The target is an aminoglycoside phosphotransferase domain-containing protein from an unclassified Granulicatella.

Target sequence: MNLGKYIDRRMTSLMMCNSFDKKYIDKIINIITRVNILAISEDNKKLFKKVLLHNDLKIENIIVDGENVIFLDFENSCYGPIIFDVNRILWRICKCNIYSKLWKNIVKQFHIKRTDMIIVRAFIILQCIGAINYYENLNDNDRKIYQRIYVDARYTLKKI

Starting minibinder sequence: MLDDFIKSRIAFLLKLVKKYGDKKLKKEVSEDIEEIKKMNSKEKSKARKILKKLFKKIMDIIDK

Predicted structure:
């Protein structure tokens, strides 16, 4: 997975989307631009480090044992920035509940510092944009299957 | 030649300049990108500083 291509594709979708007002689009662009400054300034930022991703993190593949988080079933693994695995847990499983035990355990397990939270926020936003764009390009029958993800993505973008 | 990440950030910068930039900023960006294209692999830090400066100018415009 290529970090720059991932960002650019989703920002292009946002800029072409008619369902968001200009002021909201400007806010999102400003957040992503701040993350671009960080990524340009720090060649080896830990959240951008390419690693072997699990790439299929869901509740069935996660064991929580006190403060420890253990991942199972790596058959979909690929090489890419570690933020992509972190994003899937924090948005899809934790539902951005920063007070949950699971959120706190994941932040601890991945050594996510307070200064890293703007990156986490930005990539949750990018994932939500991707989910919306995917849904809006489906036919009517497939949209019924993915409606929950679409609703969750729009809710997340309003709150984040 | 600079790496693929820096090239992709130049492409993204150009999209933002098209959307938000005035004539003065568009000229500055064009001149800075031509300077970056002349840089070798030893000048990565200089190229990164220039891009950081230009993205900060875009952020300032958006915050207005």
């Amino acid at each position: 997975m290529n970090l720059g291509k991932y960002i650019d594709r989703r920002m292009t979708s946002l800029m072409m989307c008619n369902s968001f007002d200009k002021k909201y689009i400007d806010k999102i662009i400003n957040i992503i631009t701040r993350v671009n400054i960080l990524a340009i300034s720090e060649d080896n930022k830990k959240l951008f480090k390419k690693v072997l991703l699990h790439n299929d993190l869901k509740i069935e593949n996660i064991i929580v044992d006190g403060e420890n988080v253990i991942f199972l079933d790596f058959e979909n693994s690929c090489y890419g920035p570690i933020i992509f695995d972190v994003n899937r847990i924090l948005w899809r499983i934790c539902k951005c509940n920063i007070y949950s035990k699971l959120w706190k355990n994941i932040v601890k397990q991945f050594h996510i510092k307070r200064t890293d939270m703007i990156i986490v926020r930005a990539f949750i936003i990018l994932q939500c944009i991707g989910a919306i764009n995917y849904y809006e390009n489906l036919n009517d029958n497939d949209r019924k299957i993915y409606q929950r993800i679409y609703v969750d993505a729009r809710y997340t973008l309003k709150k984040i | 030649m600079l790496d693929d990440f820096i090239k992709s950030r130049i492409a993204f910068l150009l999209k933002l300049v098209k959307k938000y930039g005035d004539k003065k900023l568009k000229k500055e960006v064009s001149e800075d990108i031509e300077e970056i294209k002349k840089m070798n692999s030893k000048e990565k830090s200089k190229a990164r500083k220039i891009l950081k400066k230009l993205f900060k100018k875009i952020m300032d415009i958006i915050d207005k």

None of these binders has been made or tested; all structures and binding effects are computed predictions.

## Design 1: F12L and M59L

After F12L and M59L, the binder is predicted to bind much tighter. On binder helix 1, Phe12 lies against the target's Asp8, Met11 and Asn36, whereas the smaller Leu12 keeps only Met11. On helix 3, Leu59 retains methionine's contacts with target Thr33, Arg34 and Ile37 and adds Asn30. The less flexible leucine may fit this surface better, but neither replacement is tried alone. This becomes the working design.

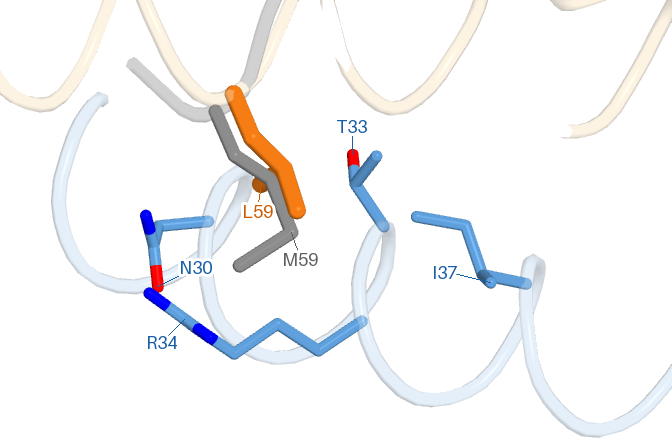
M59L beside target Asn30, Thr33, Arg34 and Ile37, with the old side chain gray, the new one orange and target residues blue. Only one of the repeated predictions is pictured each time, with dashes for its possible hydrogen bonds; the discussion ignores those that don't recur across predictions.

## Design 2: L12F and F55P

The L12F/F55P variant's predicted affinity for the target drops sharply. In the working design, binder Leu12 touches target Met11, and binder Phe55 covers target Thr33, Asn36, Ile37 and Ile40. The variant cannot be placed reliably, so its contacts are unknown. Proline lacks the backbone hydrogen that a helix needs and plausibly disrupts helix 3. Neither replacement is kept.

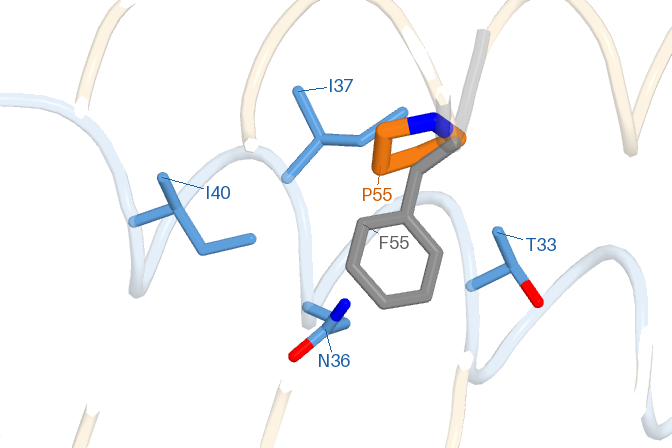
F55P laid onto the earlier pose, near target Thr33, Asn36, Ile37 and Ile40.

## Design 3: D4Q and F55I

In simulations of the complex, the D4Q/F55I variant is predicted to bind far less favorably than the working design. Again, no dependable binding arrangement emerges. Binder Asp4 only grazes target Asn2, so suspicion falls on position 55, where isoleucine branches next to the backbone and may fit awkwardly. The working design stands.

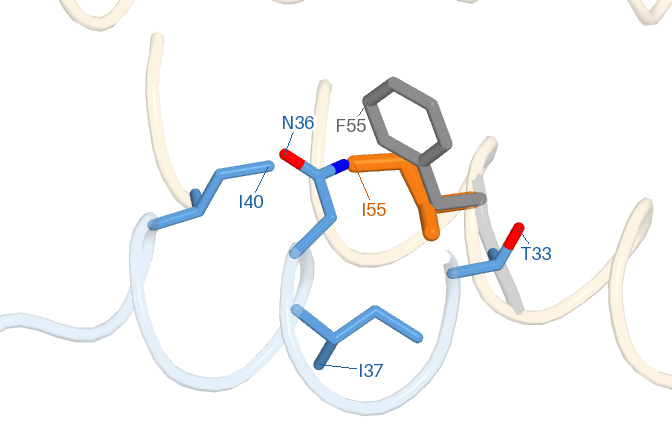
F55I superimposed on the earlier pose, near target Thr33, Asn36, Ile37 and Ile40.

## Design 4: K19R

Versus the working design, the K19R variant is predicted to be the stronger binder. Lys19, on binder helix 1, rests against target Ile29. Arginine keeps that contact and forms a salt bridge with target Asp26, probably helped by its longer reach and broad charged group. This apparently outweighs the nearby positive charge of target Lys22. K19R is carried forward.

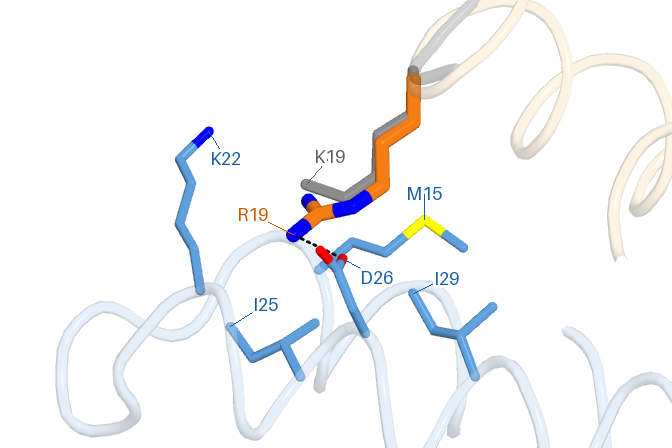
K19R with target Met15, Lys22, Ile25, Asp26 and Ile29.

## Design 5: S8H and R9Q

After S8H and R9Q, the binder is expected to bind tighter. Binder Ser8 touches only target Gly4; histidine also reaches target Lys5 and hydrogen-bonds to target Asp8. Binder Gln9 gives up arginine's bonds to target Gly4 and Asp8, but still hydrogen-bonds to target Asn36 and leans on Ile40.

The binder's Lys15 now supplies the salt bridge to target Asp8. Giving this acid new partners may explain the gain, though the replacements' contributions cannot be separated. Both join the working design.

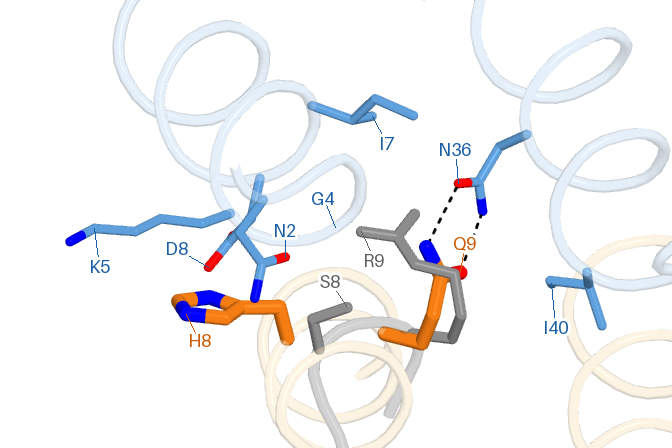
S8H and R9Q near target Gly4, Lys5, Asp8, Asn36 and Ile40.

## Design 6: L12V and L51K

The L12V/L51K variant's computed affinity falls steeply. Binder Leu12 spans target Asp8 and Met11, but the shorter valine misses Met11. Binder position 51 only brushes target Ile40 either way, so lysine may instead disturb the binder's own packing. Elsewhere, binder Phe5 leaves target Ala39 and Ile40, and binder Arg19 leaves target Met15. Both replacements are dropped.

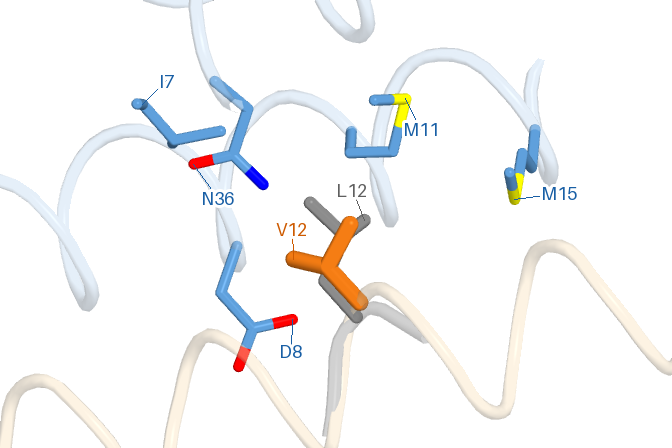
L12V among target Ile7, Asp8, Met11, Met15 and Asn36.

## Design 7: Q9W and F55Y

In the modelled complex, the Q9W/F55Y variant is expected to bind less favorably than the working design. Binder Trp9 spreads across target Gly4, Ile7, Asn36, Ala39 and Ile40, but lacks glutamine's hydrogen bond to Asn36. It may also crowd out binder Phe5, which loses its target contacts. Binder Tyr55 trades target Thr33 for Asn36. A bulky side chain can gain surface at a neighbor's expense, and this pair is set aside.

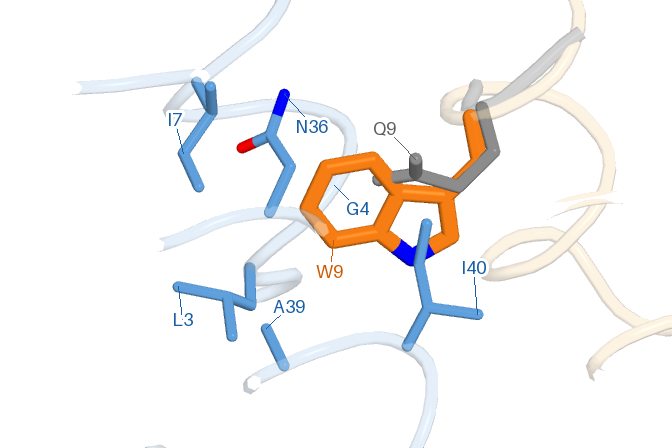
Q9W with target Gly4, Ile7, Asn36, Ala39 and Ile40.

## Design 8: D4N and Q9K

Versus the working design, the D4N/Q9K variant is predicted to be the weaker binder. Binder position 4 still scarcely meets target Asn2, and binder Lys9 preserves the bond to target Asn36 and the contact with Ile40. The losses lie nearby: binder His8 no longer hydrogen-bonds to target Asp8, and binder Phe5 slips off target Gly4 and Ala39. A long, positive side chain at position 9 may unsettle these neighbors. Neither replacement is retained.

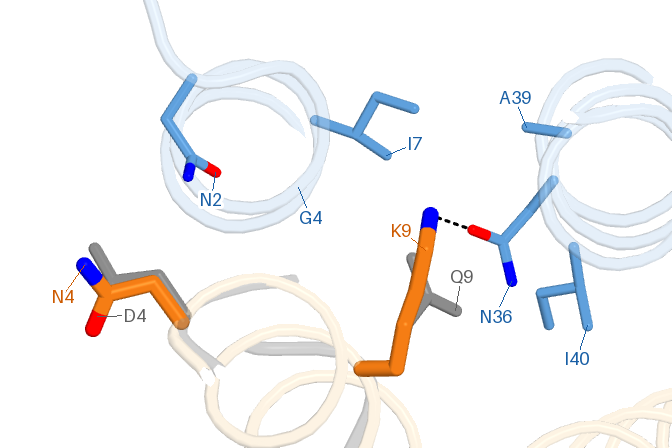
D4N and Q9K near target Asn2, Gly4, Asn36 and Ile40.

## Design 9: L12F and I61K

After L12F and I61K, the binder is expected to bind about as before. Binder Phe12 adds target Ile7 and Asn36 to leucine's contacts, while binder position 61 stays off the interface. The hydrogen bond from binder His8 to target Asp8 disappears, perhaps offsetting the extra packing. This tolerance of phenylalanine hints that M59L mattered more in design 1, and F55P in design 2. The working design is unchanged.

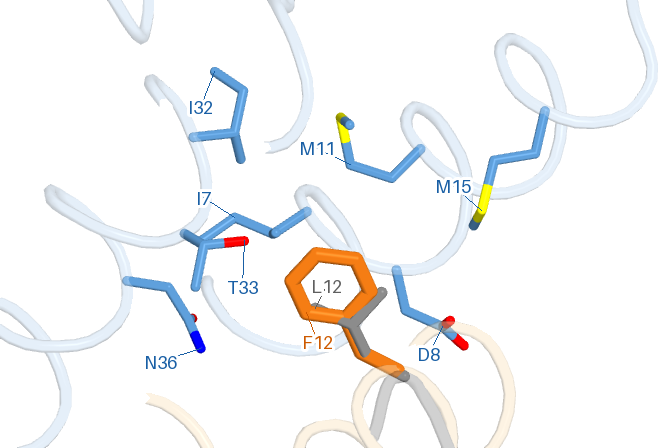
L12F among target Ile7, Asp8, Met11 and Asn36.

## Design 10: F55Y and I62F

The F55Y/I62F variant's predicted affinity is roughly maintained. Binder Tyr55 covers target Thr33, Ile37 and Ile40, just as phenylalanine does. Binder Phe62 extends beyond isoleucine's contact with target Asn30 to Asp26 and Ile29. However, the binder's Leu59 and Asp63 lose target Asn30, and its Arg19 loses target Ile29, so gains and losses may cancel. The pair is not adopted.

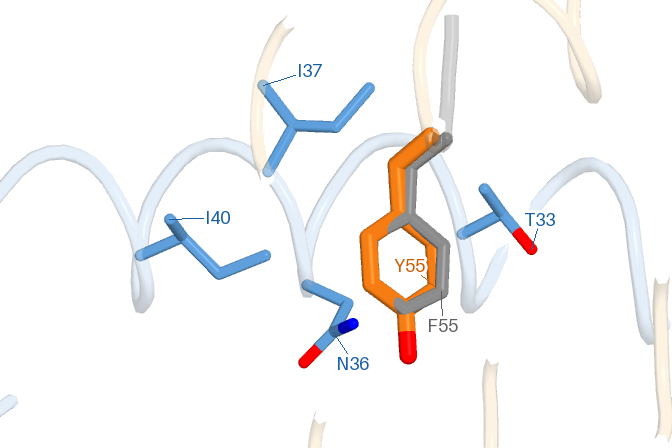
F55Y facing target Thr33, Asn36, Ile37 and Ile40.

## Design 11: F55A and I61E

In simulations, the F55A/I61E variant is predicted to bind about as favorably as the working design. Binder Ala55 keeps target Ile37 but cannot reach Thr33 or Ile40, and binder position 61 again has no lasting target contact. The aromatic ring therefore seems dispensable. Alanine favors helices, which may compensate for lost packing in a way that proline and isoleucine cannot. The working design keeps Phe55 and Ile61.

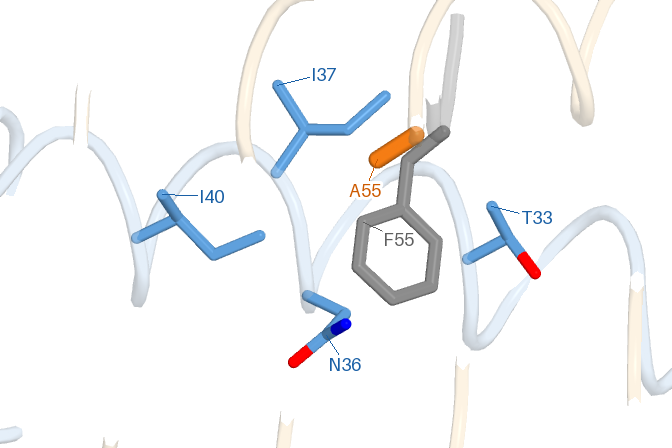
F55A opposite target Thr33, Asn36, Ile37 and Ile40.

## Design 12: R48Y and K56I

Versus the working design, the R48Y/K56I variant is predicted to be a similarly good binder. On binder helix 3, Arg48 hydrogen-bonds to the backbone of target Ile40 and forms a salt bridge with target Glu42; tyrosine merely rests on Ile40. Binder Ile56 largely loses lysine's contact with target Ile37. These losses do not explain the even result, though exposed salt bridges often contribute little. Neither replacement goes forward.

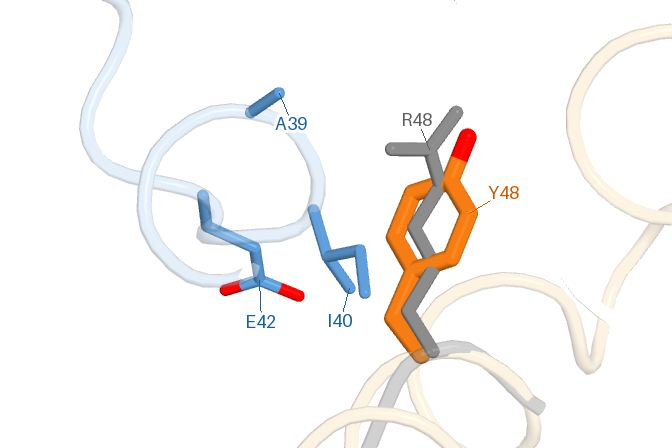
R48Y beside target Ala39, Ile40 and Glu42.

## Design 13: K37R and L54N

After K37R and L54N, the binder is expected to bind much as it did. Position 37 on binder helix 2 and position 54 on helix 3 make no persistent contact with the target before or after, which fits the lack of effect. The working design stays the same.

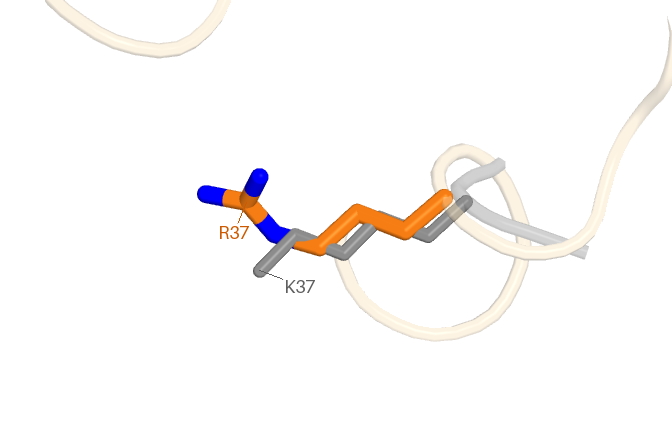
K37R on the binder, with no target residue near enough to draw.

## Design 14: L16M

The L16M variant's computed affinity is essentially maintained. Leu16, on binder helix 1, touches target Met15, and the longer methionine also reaches target Met11 and Thr33. Meanwhile, binder Ile62 loses target Asn30. Either hydrophobic side chain seems to suit this methionine-rich patch, and Leu16 stays.

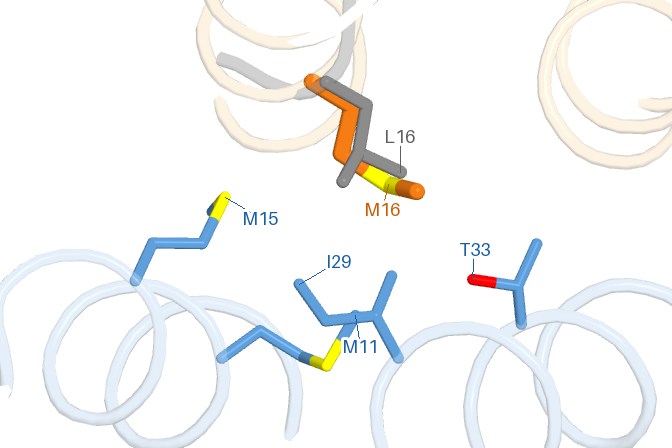
L16M among target Met11, Met15, Ile29 and Thr33.

## Design 15: L16I and F55Q

In the modelled complex, the L16I/F55Q variant is predicted to bind less favorably than the working design. Binder Ile16 keeps target Met15 and adds Ile29, while binder Gln55 meets the same residues as phenylalanine. Binder Arg19 and Lys56 lose target Met15 and Ile37, respectively. Placing a polar amide against the target's isoleucines may be costly, as may branching near the backbone at binder position 16. Both replacements are discarded.

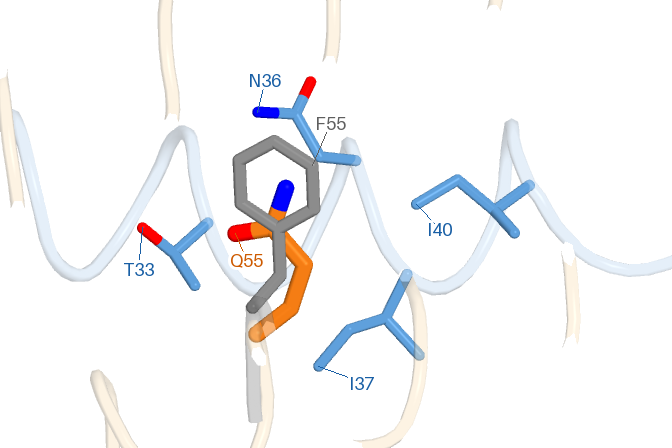
F55Q facing target Thr33, Asn36, Ile37 and Ile40.

## Design 16: H8K and Q9R

Versus the working design, the H8K/Q9R variant is predicted to be a much weaker binder. Binder Lys8 still touches target Gly4 and Lys5 but lacks histidine's hydrogen bond to target Asp8. Binder Arg9 keeps glutamine's contacts without regaining its earlier salt bridge, and binder Phe5 loses target Gly4 and Ala39. Extra positive charge near target Lys5 may add to the penalty. Neither replacement is kept.

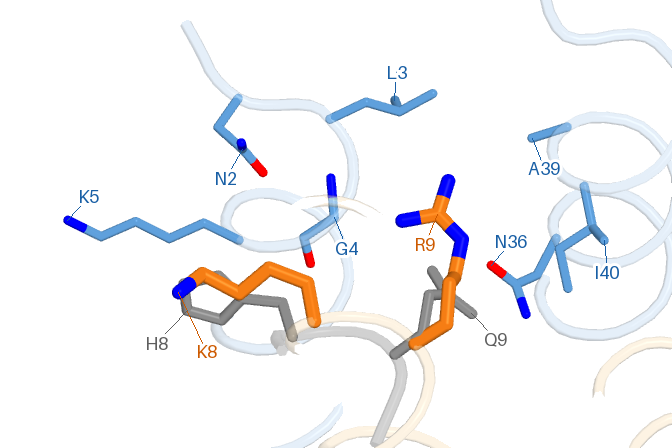
H8K and Q9R near target Gly4, Lys5, Asn36 and Ile40.

## What the predictions favor

The best overall is design 5, which carries S8H, R9Q, F12L, K19R and M59L and is predicted to bind far better than the starting minibinder.

Final sequence: MLDDFIKHQIALLLKLVKRYGDKKLKKEVSEDIEEIKKMNSKEKSKARKILKKLFKKILDIIDK

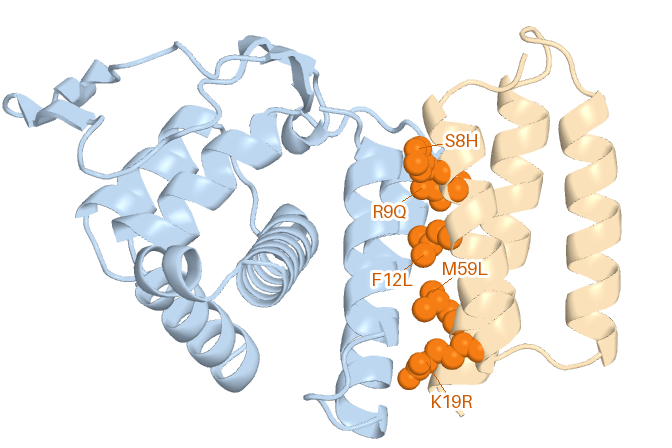
The final complex, with the target pale blue, the binder pale orange and side chains that differ from the start as orange spheres.

On binder helix 1, the predictions favor well-placed polar partners: His8 for target Asp8, Gln9 for target Asn36, and Arg19 for target Asp26. Only Arg19's benefit is isolated by a single replacement. The binder's Lys15 and Tyr20, never varied, bond to the same acids. Hydrophobic residues complete this face, with binder Phe5 on target Ala39 and Ile40, and with leucine or phenylalanine at binder position 12 and leucine or methionine at 16 covering target Met11 and Met15.

On binder helix 3, they favor Leu59 against target Asn30, Thr33 and Arg34, with binder Asp63 bonding alongside. Binder position 55 appears to accept phenylalanine, tyrosine or alanine over target Ile37, and the salt bridge from binder Arg48 seems optional.

The evidence on what to avoid comes from paired replacements, so it is tentative. In the binder, the predictions disfavor proline, isoleucine or glutamine at 55, valine at 12 together with lysine at 51, and tryptophan at 9 or positive charge at 8 and 9.